# A nanobody against a Myrtoideae lipid-transfer protein

An aspartate on a loop marks one edge of this site on the AP10-like non-specific lipid-transfer protein from Myrtoideae, where the starting nanobody touches it with framework side chains. All structures and binding outcomes here come from computation, and none has been measured.

Target: MGSTTSNRQLAAKVLFFLIIMFMSSNPANSITCQDALKVILPCGPFALGTVPPPPSAACCSGAHTLASMADSTEARRTLCQCYKDIPPSVGIKPERVQQIPQYCKVDVTIPTDPHVDCSSIP

Starting nanobody: QVQLVESGGGLVQAGGSLRLSCAASGSISSFLGMGWYRQAPGKQREVVATSYESGSINYADSVKGRFTISRDNDKNTVDLQMNNLKPEDTADYYCRAIRIDDDGYPTHYWGQGTQVTVSS

Predicted complex (target, then binder):
């Protein structure tokens, strides 16, 4: 009946909710961070390191869908900034994020390096 | 799965108007996002207008003030009203939708397109 895993699931849900609230306070011209998060959310456990490689099929489907949404300079710059704005306390592992395009066979149109200058993206 | 069928394309003189409609096989209220894209001969496909569940509605700079994307829940369509049309608006226009499919996967779908030709 009881579940000790429910505390970790609750904490993850709270963290994702806080990410959504922070992202949705940043207005965007073509796509919001909230729109992007809904699509890429299945990649959360992989990006946090709570599951082993490879990313789930749902994560890969989300990655392909997100790439299709990165269809203008403004969208790509917005998505770049969404990633950079994730607070470090969330625990996203940049090396895991960088692996998603490789495992999922997604053409990268959005840099996965959190140090990039998003305004320089074509 | 989801089928999208565009209609309303055709030949129109510059300065004229045209209304495109995208009929969906599922309720449009279930989609995370919908949009209109276009592709002119020899060019890459480009975004025209996007509408996401968050309430975000965005337009390409080249169409701002002339085009309006809207949802018609009664007809279950997403429409693109195109006013003050210019020859450079000539293209194939495609509807795209985004949803979580029945297996829980975020997925996108495209229509087959409708041709718009704007003559001088």
């Amino acid at each position: 009946m009881g579940s000790t895993t429910s505390n970790r699931q609750l904490a993850a849900k709270v963290l994702f909710f806080l990410i959504i609230m922070f992202m949705s306070s940043n207005p965007a011209n073509s796509i919001t961070c909230q729109d992007a998060l809904k699509v890429i959310l299945p990649c959360g456990p992989f990006a946090l390191g709570t599951v082993p490689p490879p990313p789930s099929a749902a994560c890969c489907s989300g990655a392909h869908t997100l790439a299709s949404m990165a269809d203008s300079t403004e969208a790509r710059r917005t998505l770049c900034q969404c990633y950079k704005d994730i607070p470090p306390s969330v625990g996203i592992k940049p090396e895991r994020v960088q692996q998603i395009p490789q495992y999922c066979k997604v053409d990268v149109t959005i840099p996965t390096d959190p140090h990039v200058d998003c305004s320089s993206i074509p | 799965q989801v089928q999208l069928v565009e209609s309303g394309g055709g030949l129109v003189q510059a300065g004229g108007s045209l209304r495109l409609s995208c009929a969906a096989s599922g309720s449009i209220s279930s989609f995370l996002g919908m949009g209109w894209y276009r592709q002119a001969p020899g060019k890459q496909r480009e975004v025209v207008a996007t509408s996401y569940e968050s309430g975000s509605i965005n337009y390409a700079d080249s169409v701002k003030g002339r085009f309006t994307i809207s949802r018609d829940n009664d007809k279950n369509t997403v429409d693109l009203q195109m006013n003050n049309l210019k020859p450079e608006d000539t293209a194939d226009y495609y509807c795209r939708a985004i949803r979580i499919d029945d297996d829980g996967y975020p997925t996108h779908y495209w229509g087959q397109g409708t041709q718009v030709t704007v003559s001088s």

Numbering is sequential along each chain, with no antibody scheme. That aspartate is target Asp71. Nearby, the binder's CDR2 meets target Ile31, Asp35 and Lys38, while CDR3 lies along the helical stretch from target Ala58 to Met69. Each round changes the baseline, the best design so far.

## Round 1: Thr50Asn and Tyr105Val

Predicted affinity is higher with these changes, and they enter the baseline. In CDR2, Thr50 has no steady contact, whereas the longer Asn50 hydrogen-bonds to target Asp71. Binder Asn58 also bonds to that aspartate as Tyr37 lets go. In CDR3, Val105 keeps only target Ala58 of the tyrosine's partners, so the new polar contacts seem the likelier benefit.

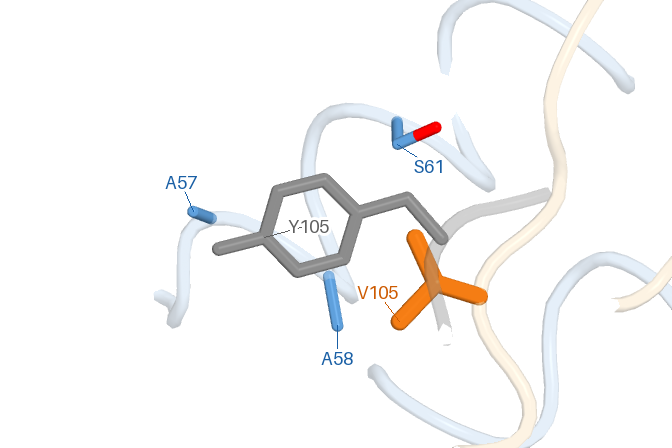
Tyr105Val beside target Ala57, Ala58 and Ser61, with the old side chain gray, the new one orange and target residues blue. The close-ups each come from a single predicted structure, whose polar contacts are dashed; some don't hold up in repeat predictions, and the text doesn't count them.

## Round 2: Pro106His and His108Ser

The predicted effect is strongly negative, and no reliable complex emerges. In the baseline's CDR3, Pro106 nestles against target Val39, Ser61, Gly62 and Thr65, while His108 hydrogen-bonds to Thr65. Histidine may crowd the first position, and serine may fall short at the second.

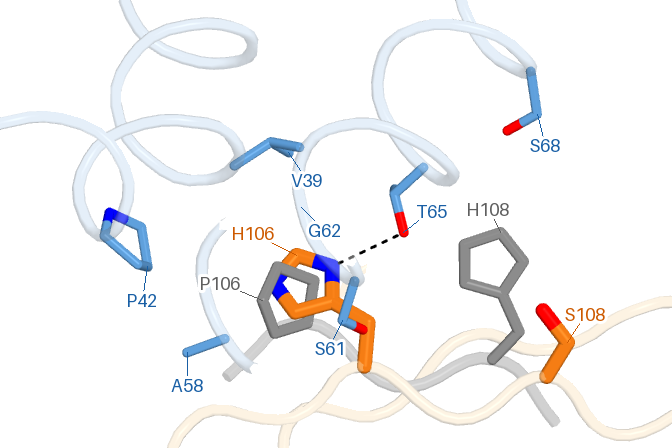
Pro106His and His108Ser near target Val39, Ser61, Gly62 and Thr65.

## Round 3: Ser56Asp and Val105His

Predicted binding is sharply reduced, leaving the binder's placement uncertain. Ser56 in CDR2 normally touches target Ile31 and bonds to the Ser30 backbone. Aspartate brings negative charge near target Asp35, a plausible repulsion, although replacing Val105 against target Ala58 could also contribute.

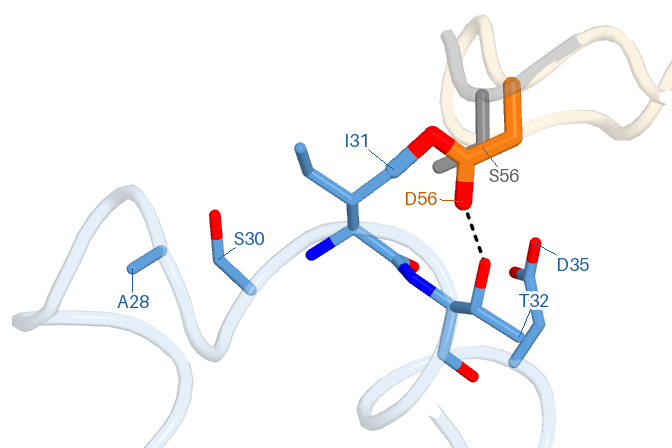
Ser56Asp near target Ser30, Ile31 and Asp35.

## Round 4: Tyr52Ile and Asn58Tyr

This CDR2 pair gives much lower predicted affinity and no dependable structure. The baseline's Tyr52 covers target Ile31 and Met69, and its Asn58 bonds to Asp71. Losing the aromatic surface or forcing a ring into the amide's place could each explain the result.

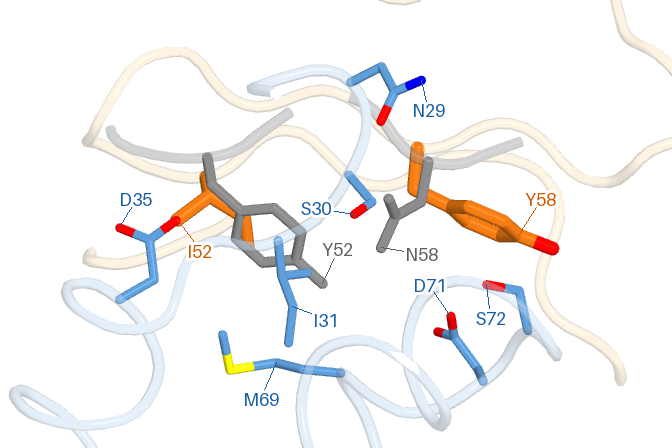
Tyr52Ile and Asn58Tyr near target Ile31, Met69 and Asp71.

## Round 5: Asn50Thr and Pro106Val

Predicted binding falls steeply, with no trustworthy arrangement of the chains. The changes remove the Asn50 side chain that bonds to target Asp71 and the proline beside target Gly62. The starting design accommodates Thr50, so suspicion leans toward branched Val106 sitting so close to the helix.

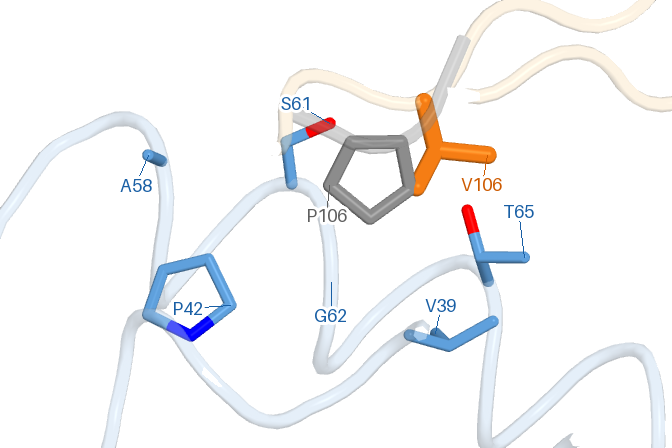
Pro106Val near target Val39, Ser61, Gly62 and Thr65.

## Round 6: Ile57Gly and Arg96Ser

The predicted effect is negative. In CDR3, Arg96 hydrogen-bonds to target Ser68, whereas the short Ser96 finds no steady partner. Position 57 only grazes the target either way, but glycine may loosen CDR2: its neighbours Ser56 and Asn58 lose their respective contacts with target Ile31 and Asp71.

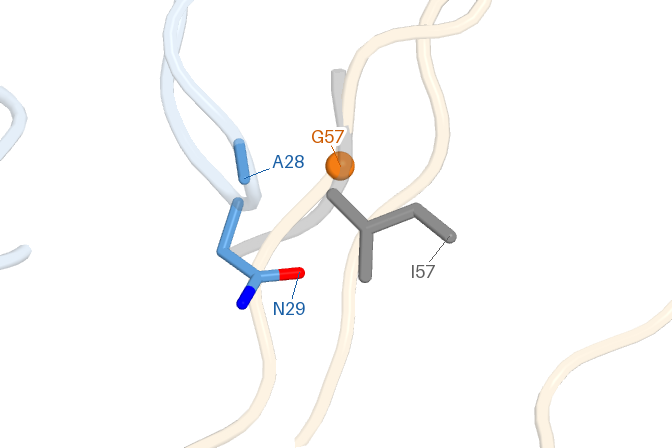
Ile57Gly near target Ala28 and Asn29.

## Round 7: Phe31Leu and Leu32Phe

Predicted affinity is much higher, and both CDR1 changes join the baseline. Leu32 merely brushes target Asp35, Lys38, Val39 and Met69, while Phe32 sits firmly against them. The larger ring probably fills spare room over the valine, the methionine and the lysine's hydrocarbon stem. Position 31 has no steady contact with either residue, though an indirect contribution remains possible.

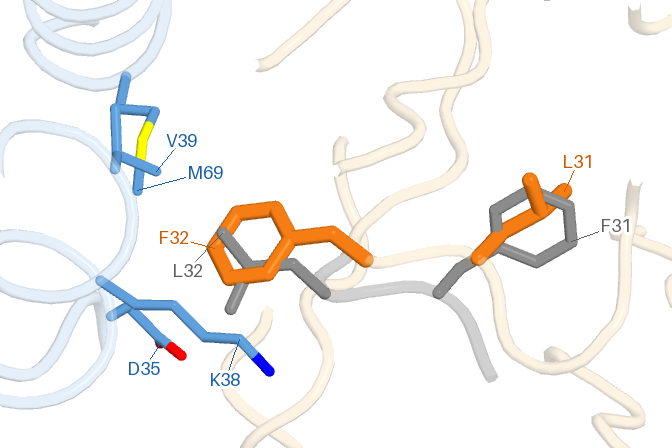
Phe31Leu and Leu32Phe with target Asp35, Lys38, Val39 and Met69.

## Round 8: Asn58Arg and Ile98Gln

Predicted binding is greatly reduced, and the complex cannot be modelled with confidence. In this baseline, Asn58 lightly touches the surface around target Asp71, and Ile98 in CDR3 rests on target Thr65. Arginine may be too bulky despite its complementary charge, or glutamine may spoil a nonpolar contact.

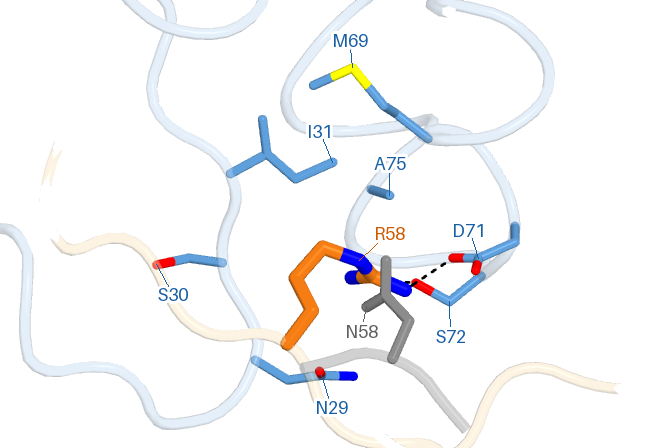
Asn58Arg near target Met69, Asp71 and Ser72.

## Round 9: Glu53Gln and Pro106Ser

Predicted binding is improved, making this the new baseline. In CDR2, Gln53 trades glutamate's salt bridge with target Lys38 for a hydrogen bond and close contact. Ser106 replaces proline's nonpolar contacts with hydrogen bonds to target Ser61 and Thr65. A small hydroxyl side chain plausibly suits this polar helix face, while neutralising position 53 may ease the approach to target Asp35, which gains a bond from the binder's Ser54 backbone.

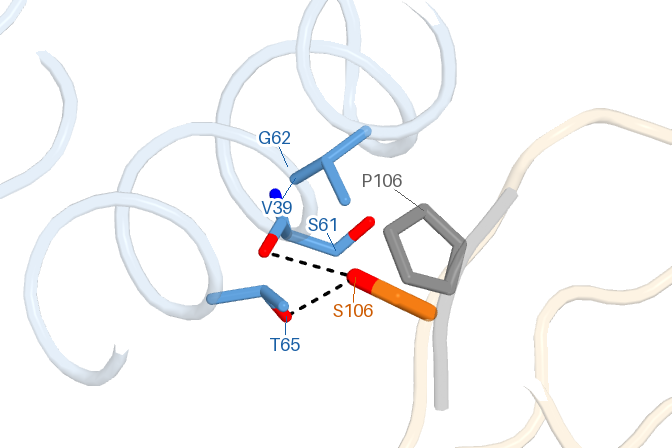
Pro106Ser near target Ser61, Gly62 and Thr65.

## Round 10: Gln53Ser and His108Asp

Here predicted affinity is lower. Ser53 still bonds to target Lys38 but loses glutamine's close fit against it. Asp108 gives up histidine's hold on target Thr65, and binder Ser106 also stops bonding to that threonine. The salt bridge from framework Lys64 to target Glu74 disappears too, suggesting a wider shift.

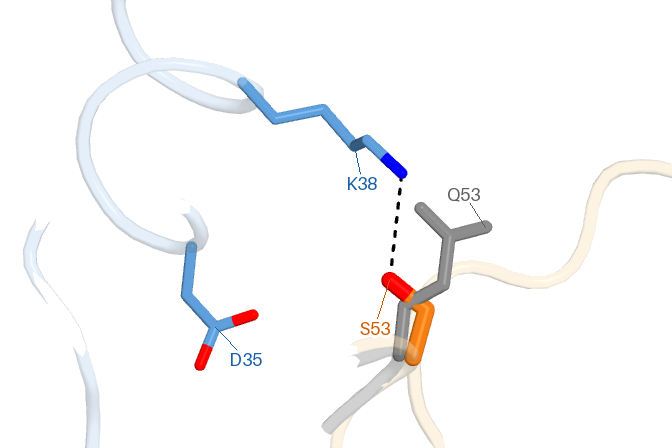
Gln53Ser near target Asp35 and Lys38.

## Round 11: Arg96Lys and Ser106Ile

These CDR3 changes have a large negative predicted effect. Lys96 retains the charge but only skims target Ser68, losing arginine's hydrogen bond. Ile106 touches target Val39 and Thr65 at the expense of serine's bonds to the helix. The added nonpolar surface apparently cannot repay these losses.

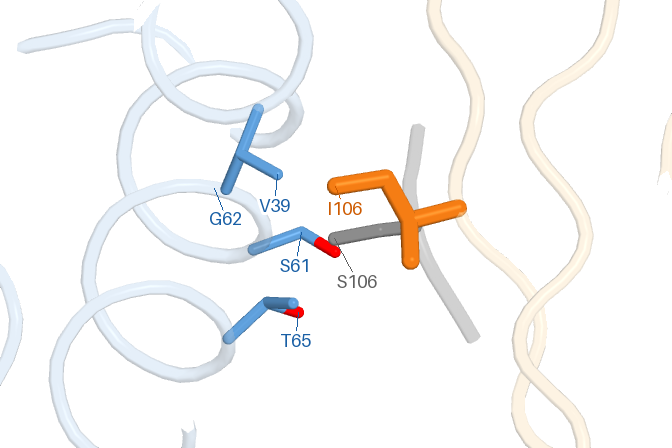
Ser106Ile near target Val39, Ser61 and Thr65.

## Round 12: Tyr59Asn and His108Gly

Predicted affinity drops far below the baseline. Position 59 in CDR2 stays marginal, brushing target Ser72 as tyrosine and Asn29 as asparagine. Gly108 loses histidine's hydrogen bond and close contact with target Thr65, which is the more evident cause.

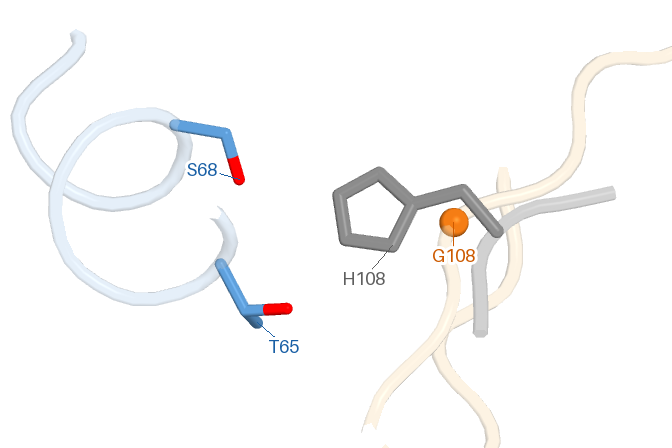
His108Gly near target Thr65 and Ser68.

## Round 13: Tyr59His and Val105Ile

Predicted binding is essentially unchanged, so the baseline stands. His59 has no steady contact, and Ile105 meets target Ala58 just as valine does. Both positions seem to tolerate conservative replacements.

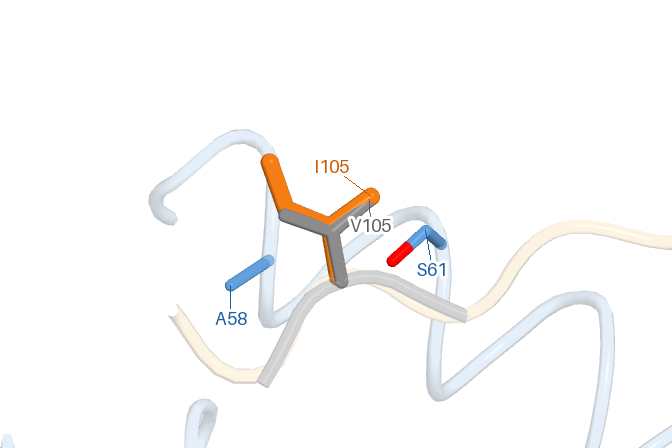
Val105Ile near target Ala58 and Ser61.

## Round 14: Asn50Leu and Ser54Val

With this CDR2 pair, predicted affinity is far lower. Leu50 cannot donate asparagine's hydrogen bond to target Asp71 and hardly reaches it. Val54 touches target Gln34 and Asp35 and keeps the backbone bond, but loses serine's side-chain bond to Asp35. Nonpolar groups are probably poor partners for these carboxylates.

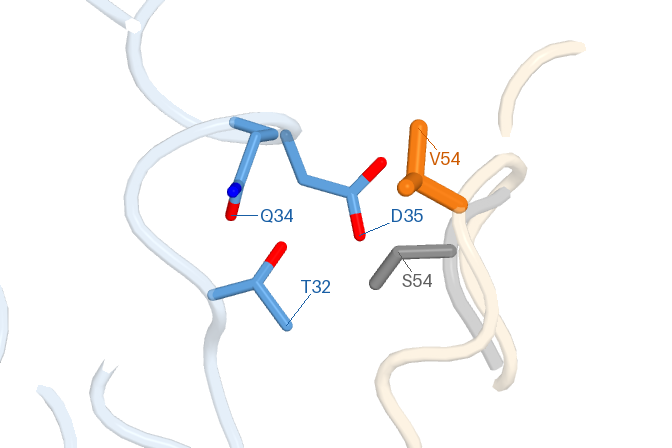
Ser54Val near target Gln34 and Asp35.

## Round 15: Val105Phe and Ser106Pro

The predicted effect of these changes is negative. Phe105 spreads across target Ala57, Ala58 and Ser61, much like the original tyrosine. Pro106 keeps a backbone bond to target Ser61 but lacks the hydroxyl for serine's other bonds. Broader contact does not appear to compensate, though neither change is tested alone.

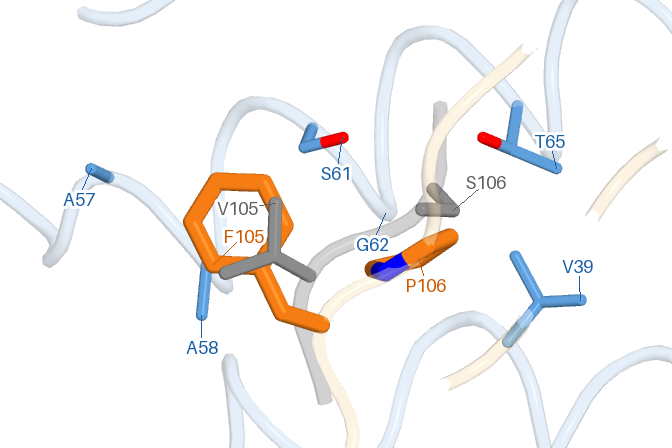
Val105Phe and Ser106Pro near target Ala58, Ser61, Gly62 and Thr65.

## What the target wants

The best design comes from round 9 and carries Phe31Leu, Leu32Phe, Thr50Asn, Glu53Gln, Tyr105Val and Pro106Ser. Its modelled interface is confident, and its predicted affinity is much higher than at the start.

Final nanobody: QVQLVESGGGLVQAGGSLRLSCAASGSISSLFGMGWYRQAPGKQREVVANSYQSGSINYADSVKGRFTISRDNDKNTVDLQMNNLKPEDTADYYCRAIRIDDDGVSTHYWGQGTQVTVSS

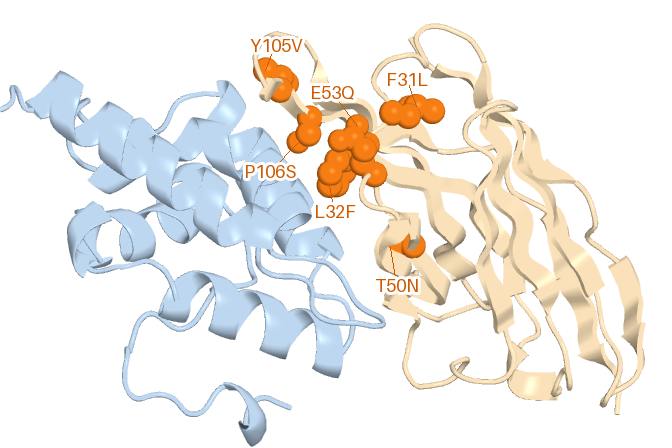
The final complex, with the target pale blue, the binder pale orange and side chains that differ from the start as orange spheres.

Because changes come in pairs, individual preferences remain inferences. The predictions favor aromatic binder residues at 32 and 52, covering target Val39, Met69 and Ile31. Around them they favor compact hydrogen-bond donors: Asn50 and Asn58 for target Asp71, and Ser54 and Ser56 for target Asp35. Binder Gln53 suits target Lys38.

Along the target's helix, they favor binder Ser106 for Ser61 and Thr65, His108 and Ile98 for Thr65, Arg96 for Ser68, and valine or isoleucine at 105 for Ala58. They argue against bulk at binder positions 58 and 106, nonpolar side chains at 50 and 54, an acid at 56, and shortening the side chains at 96 and 108.